Client: The target is 3,4-dihydroxy-2-butanone 4-phosphate synthase, from bacteria.

Target sequence: MDLNGTKELISEIKRGNMVLLMDDEDRENEGDLILAGEKVNAEKINFMAKHARGLICLAMSQSKCEALSLNQMVNDNKSGHGTGFTVSIEAASGITTGISAADRARTIAVASKQSKATDIVSPGHVFPVRAVPGGVLSRTGHTEGSTDLCRLAGLTESAVICEVMNEDGTMARKKPY

Starting minibinder: MRLVAFMIVLDVLDDNRAYLRVPRSVDQDVVREVLERLGMRPVREEADDPDFVVYEVERAERR

Predicted complex (target, then binder):
Amino acid sequence: MDLNGTKELISEIKRGNMVLLMDDEDRENEGDLILAGEKVNAEKINFMAKHARGLICLAMSQSKCEALSLNQMVNDNKSGHGTGFTVSIEAASGITTGISAADRARTIAVASKQSKATDIVSPGHVFPVRAVPGGVLSRTGHTEGSTDLCRLAGLTESAVICEVMNEDGTMARKKPY
Amino acid sequence: MRLVAFMIVLDVLDDNRAYLRVPRSVDQDVVREVLERLGMRPVREEADDPDFVVYEVERAERR
């Protein structure tokens, strides 16, 4: 991505548009839908659930996780990718079951703003993922890139991420080497 | 950023419709694969911008 492409991406994120980031290194054809957490609404969450179908996660900077007192989900992370899931979250008020598009949008909105730890509870139906410190230059994953792009856009370092799955529930096709 | 090959900007209109802004450098076969994965199909295409093609897309009918 060239410098002008990066400025365009930052501008679109600042406007509240979604961005689909595609990995096309001849192997995966995988993509993630990304949305600044400050720009969330129920319609955008429903779009992600309907069309991308992946787990709706909230990428958050380390400092934001600390401000909300979000502990890692497990002490010994045995996942193959080392994904930094925290405990899941729910807005403390203003929701019903917590799983609807509107409820998840509210949870994300509450977590993404100037919020206190008491504004959320655990467990819930939104899955924060802690971004590793070091920013975009030291990072190649979508979690870290999305929080850095929100910061560069002048927004809270919080981004909704949803991986795009095939309609039949499978992941992108692997390509031969 | 080496993992990101390209980006597509989505302006979501409602639960079933969006505009996609796609760099002209992206192969149309890749665009087709992306839309199939999202369960969407193009209904209009605007190629006025020298750097981008804009697709109006809607939810594809499932079987």

Consultant: All the effects discussed here are computed from predicted structures of the interface, and neither structures nor outcomes are measured.

Client: What happens in the first step, L to V at position 38 of the binder?

Consultant: The predicted effect is strongly negative. L38, on the binder's helix, rests against the target's H51 and V164, and its backbone hydrogen-bonds to H51. With valine, no reliable bound arrangement emerges. Its shorter, branched side chain may fill this spot poorly.

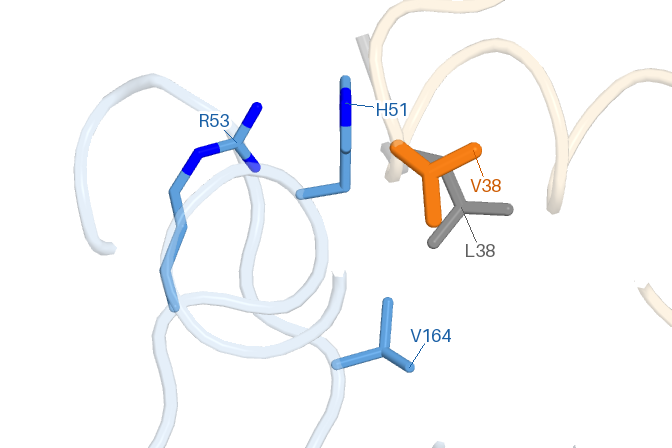
L to V at position 38 near target H51, R53 and V164, with the old side chain gray, the new one orange and target residues blue. Only one of the repeated predictions is pictured each time, with dashes for its possible hydrogen bonds; only those that persist from model to model count as bonds in the text.

Client: Back on the starting design, what about L to I at position 10, D to S at 14 and L to V at 38?

Consultant: Together they are predicted to be harmful. Binder I10 keeps its backbone bond to target M18 but loses leucine's contacts with L20 and L33, while V38 no longer reaches target V164. Position 14 stays peripheral. Thinner hydrophobic packing is a plausible cause, though no single change can be blamed.

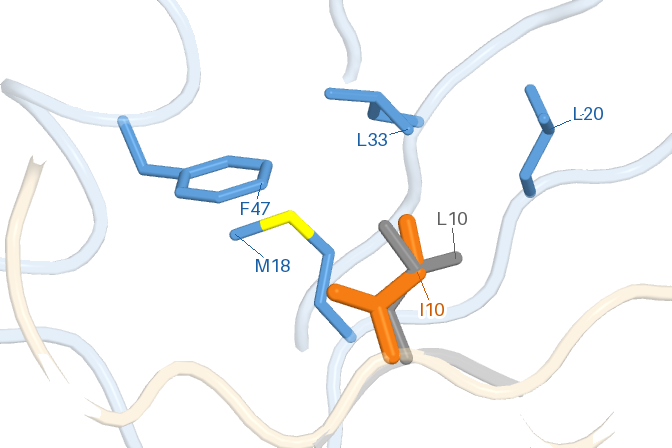
L to I at position 10, with target M18, L20, L33 and F47.

Client: And V to R at position 34?

Consultant: That is predicted to be very harmful. The helix residue V34 only grazes the target's L20 and M22, yet arginine leaves the binder without a dependable placement. A long, charged side chain probably fits badly beside those nonpolar residues.

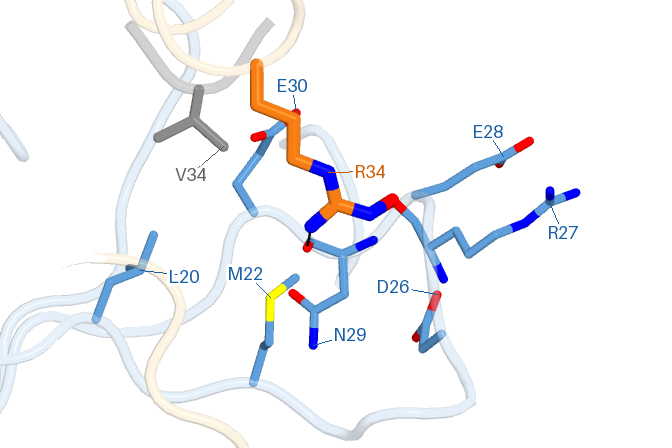
V to R at position 34, with target L20, M22 and D26 through E30.

Client: Suppose we combine D to W at position 15, L to N at 38 and R to K at 59.

Consultant: The predicted effect is strongly negative, and the complex is too uncertain to show new contacts. The binder gives up loop residue D15, which hydrogen-bonds to target N46, and gains a polar side chain where leucine meets target V164. Either could matter, and lysine's part is unknown.

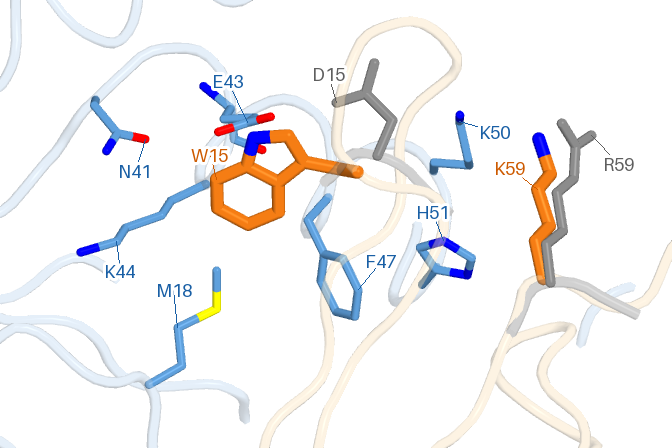
D to W at position 15 and R to K at 59, laid onto the earlier pose, with target residues including E43, F47, K50 and H51.

Client: How about R to P at position 2, I to V at 8 and D to E at 15?

Consultant: This set is predicted to be very harmful, again without a trustworthy complex. Binder R2 is marginal to the interface, but I8, in the first strand, makes both backbone and side-chain contact with target L20. Shortening it might weaken that anchor, although this step cannot separate the changes.

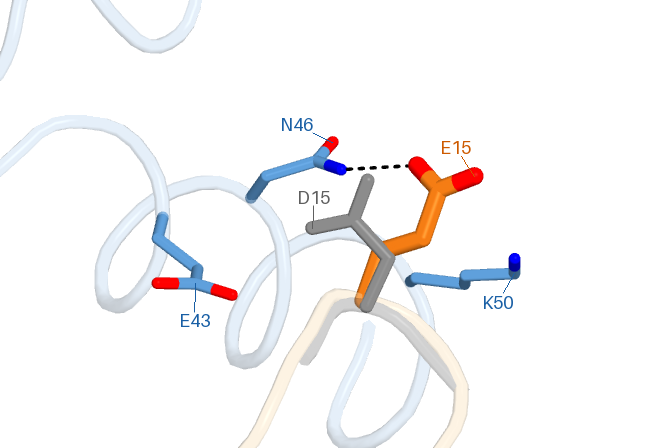
D to E at position 15, with target E43, N46 and K50.

Client: What does V to N at position 9 do?

Consultant: It has a large negative predicted effect. Binder V9 lies against target E12, whereas asparagine only brushes target N17. The binder shifts, and its A5 and F6 lose their backbone bonds to target M22. Valine favors strands more than asparagine does, so it may help keep this strand aligned.

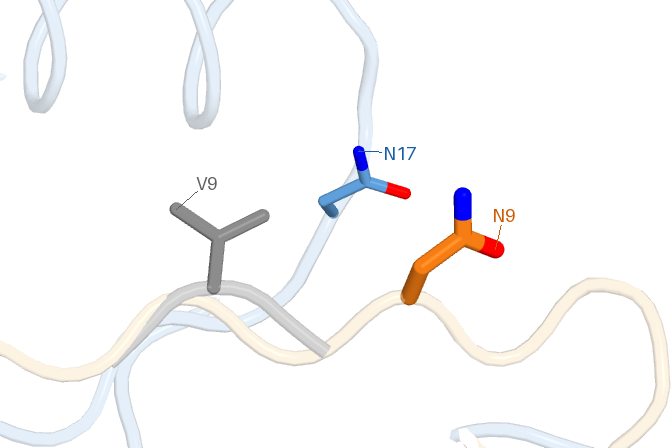
V to N at position 9 beside target N17, with the old binder laid onto the new pose.

Client: Next is R to A at position 59.

Consultant: The predicted effect is positive. Binder R59 lies against target K50 and H51, putting positive charges close together. Alanine makes little contact with either, so relief of repulsion likely outweighs the lost packing. This becomes the current lead.

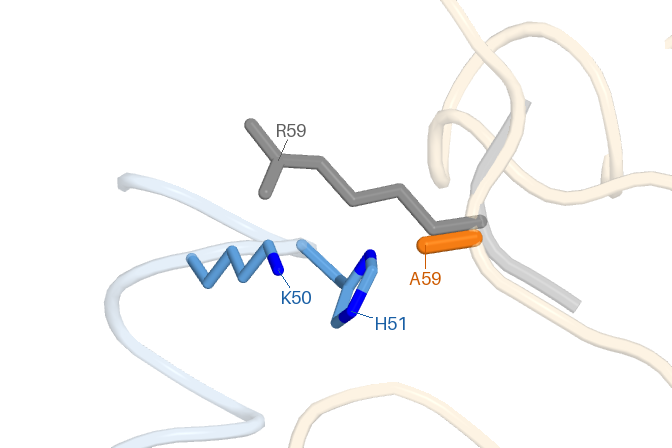
R to A at position 59, with target K50 and H51.

Client: On that lead, what about A to G at position 18?

Consultant: It is predicted to be very harmful. The methyl group of A18, in the binder's second strand, touches target F47, and glycine loses that contact. Binder F6 also loses its backbone bond to target M22, suggesting that glycine's flexibility unsettles the sheet more widely.

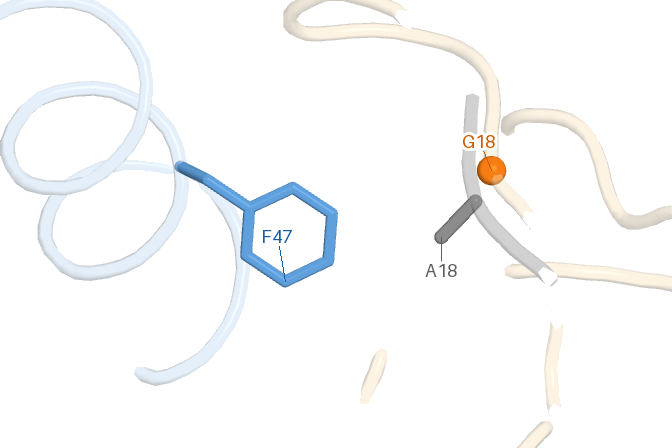
A to G at position 18, with target F47.

Client: And D to E at position 15 by itself?

Consultant: That is predicted to be harmless, with no gain, so the lead stays. Glutamate loses the hydrogen bond to target N46 but still touches it and keeps the backbone bond to H51. This suggests the earlier combination suffered from its changes at 2 or 8, though it also still had R59.

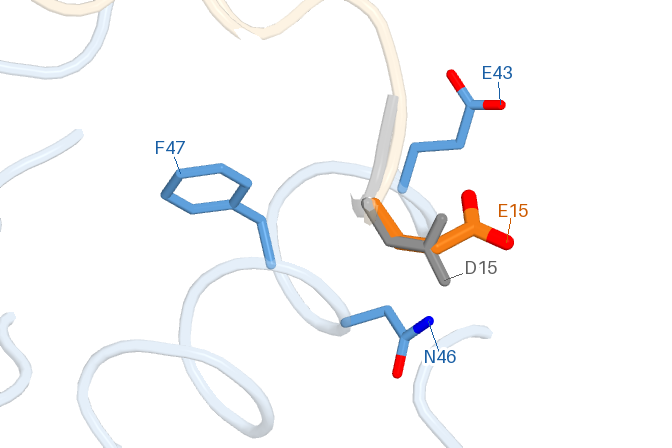
D to E at position 15, with target E43, N46 and F47.

Client: What follows from F to R at position 6, M to Y at 7 and G to V at 39?

Consultant: The combination is predicted to be helpful. Binder R6 keeps the backbone bond and packing with target M22, adding hydrogen bonds to N29 and the backbone of D23. Binder Y7 retains target L9 and V19 and adds M1, while V39 reaches target E167. These gains may outweigh binder A5 losing its bond to M22, but the credit cannot be divided. All three changes join A59 in the current lead.

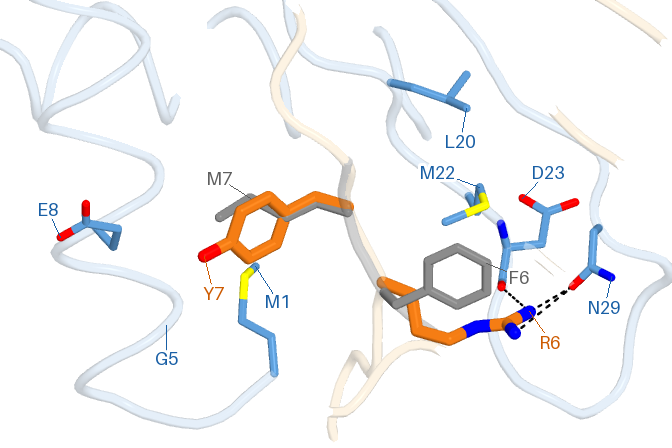
M to Y at position 7 and F to R at 6, with target residues including M1, M22, D23 and N29.

Client: From there, consider R to N at position 6, D to E at 15 and M to L at 40.

Consultant: The predicted effect is neutral, and the lead is unchanged. Binder N6 holds on to target M22 but drops the bonds to D23 and N29, and E15 again loses the bond to N46. Leucine at 40 covers target F47 and H51 as methionine does. Those side-chain hydrogen bonds appear dispensable here.

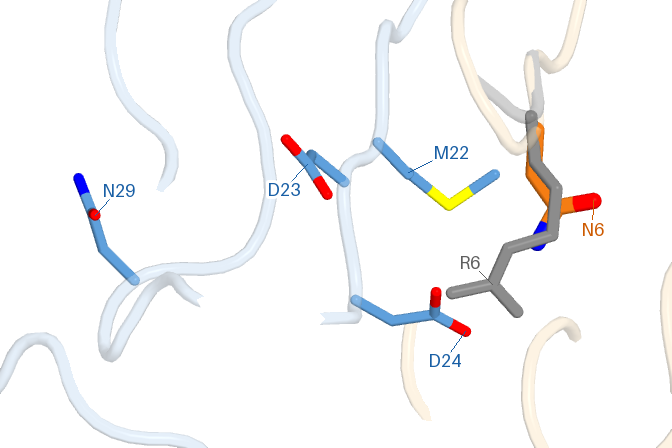
R to N at position 6, with target M22, D23, D24 and N29.

Client: What about M to G at position 1, A to P at 5 and Y to M at 7?

Consultant: These are predicted to be harmful. The binder's first residue makes no lasting contact either way, P5 loses alanine's faint contacts, and M7 gives up tyrosine's contact with target M1. That loss could contribute, as could proline restricting the backbone just before the strand.

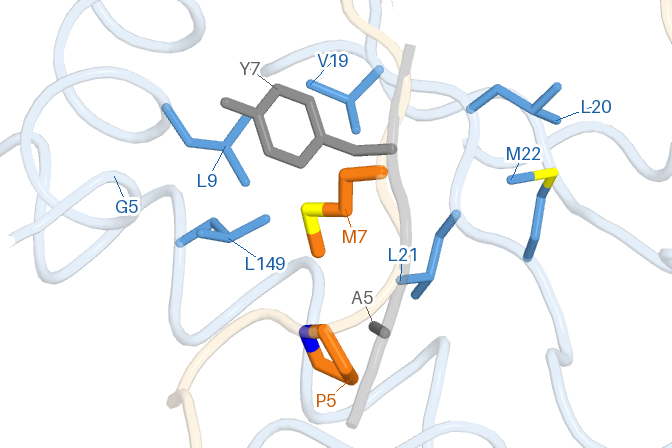
Y to M at position 7 and A to P at 5, with target residues including L9, V19, L21 and M22.

Client: And L to F at position 10?

Consultant: It is predicted to be harmless, though no better than the lead. Phenylalanine preserves the backbone bond to target M18 and the contacts with M18, L20, L33 and F47. This hydrophobic patch seems to have room for a ring.

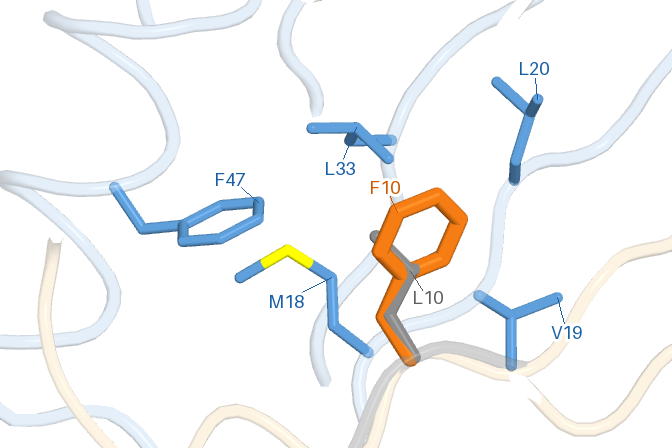
L to F at position 10, with target M18, V19, L20, L33 and F47.

Client: Take A to M at position 5, A to F at 18 and R to W at 62.

Consultant: The predicted effect is strongly negative, despite new contacts: binder M5 reaches target L21 and H142, F18 adds H51, and W62 meets K50. Meanwhile, binder V12 leaves target M18 and F47, and D15 loses its bond to N46. The ring at 18 may wedge these neighbors away, but it is not tested alone.

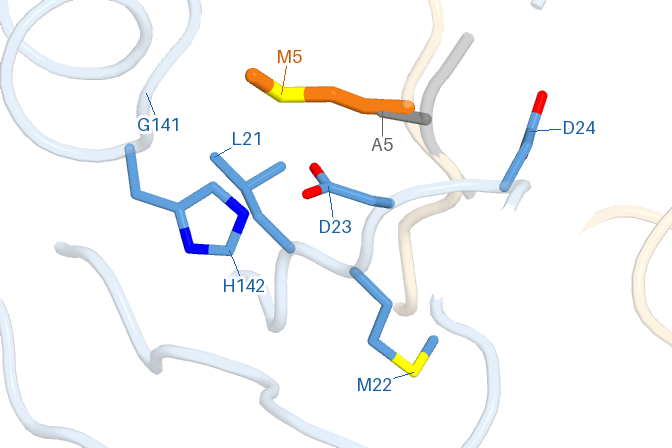
A to M at position 5, with target L21 through D24, G141 and H142.

Client: How do R to K at position 6, N to E at 16 and V to I at 34 fare?

Consultant: Their predicted effect is neutral, so none is carried forward. Binder E16 and D15 form salt bridges with target K50, and I34 touches M22 as well as L20. Binder K6 keeps the bond to target N29 but loses the one to D23, and Y7 slips off target V19. Gains and losses may cancel.

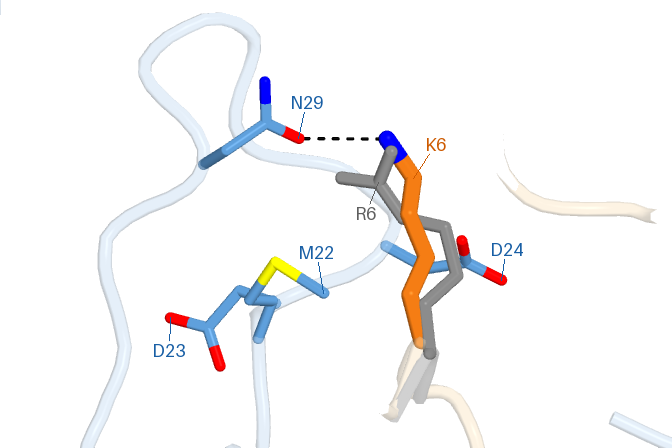
R to K at position 6, with target M22, D23, D24 and N29.

Client: What about V to P at position 4?

Consultant: This is predicted to be harmless, leaving the lead in place. Valine only skims target M1 and D24. Proline settles against target L21, while binder Y7 loses target V19. This loop position appears to tolerate a rigid residue.

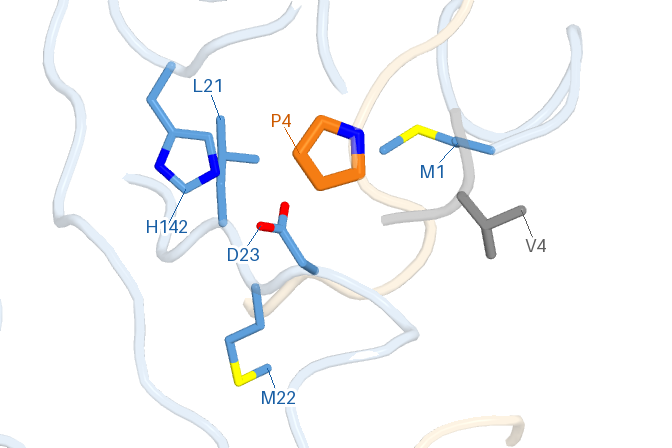
V to P at position 4, with target M1, L21, M22, D23 and H142 and the old binder laid onto the new pose.

Client: And V to K at position 9, D to N at 14 and L to I at 38?

Consultant: The combination is predicted to be very harmful, and no credible complex forms. In the lead, binder V9 touches target E12 and N17, L38 touches H51 and V164, and D14 contributes little. Positions 9 and 38 are the likelier causes, since each proves sensitive when changed alone.

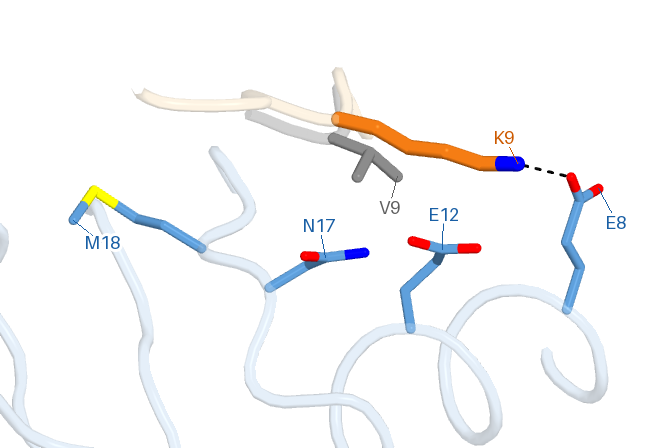
V to K at position 9, with target E8, E12, N17 and M18.

Client: Which design comes out best overall?

Consultant: The current lead, with F to R at position 6, M to Y at 7, G to V at 39 and R to A at 59. Its predicted interface is confident and far better than the starting one.

Final sequence: MRLVARYIVLDVLDDNRAYLRVPRSVDQDVVREVLERLVMRPVREEADDPDFVVYEVEAAERR

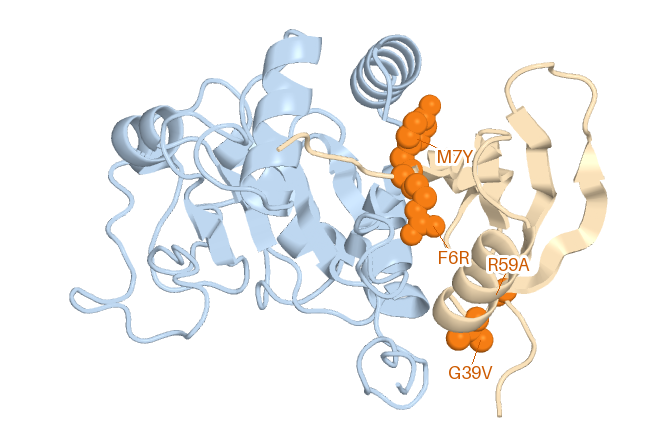
The whole final complex, with the target pale blue, the binder pale orange and side chains that differ from the start as orange spheres.

Client: So what does this target want from a binder?

Consultant: The predictions favor a strand whose positions 6, 8 and 10 pair through the backbone with target M22, L20 and M18. They favor valine at 9 and leucine or phenylalanine at 10, with isoleucine at 8 and tyrosine at 7 supported only by combined changes. Position 6 accepts arginine, lysine or asparagine.

Around target F47 and H51, they favor nonpolar binder residues: V12, a small alanine at 18, and methionine or leucine at 40. On the helix, position 34 suits valine or isoleucine, and every variant replacing L38 fares worse. Binder R37 also bonds to target N29, R53 and N166, but is never varied.

The predictions argue against arginine at 34 or 59, asparagine at 9, glycine at 18 and, less certainly, bulk at 18. Extra salt bridges to target K50 bring no evident gain, so preserving the paired strand and its hydrophobic packing comes first.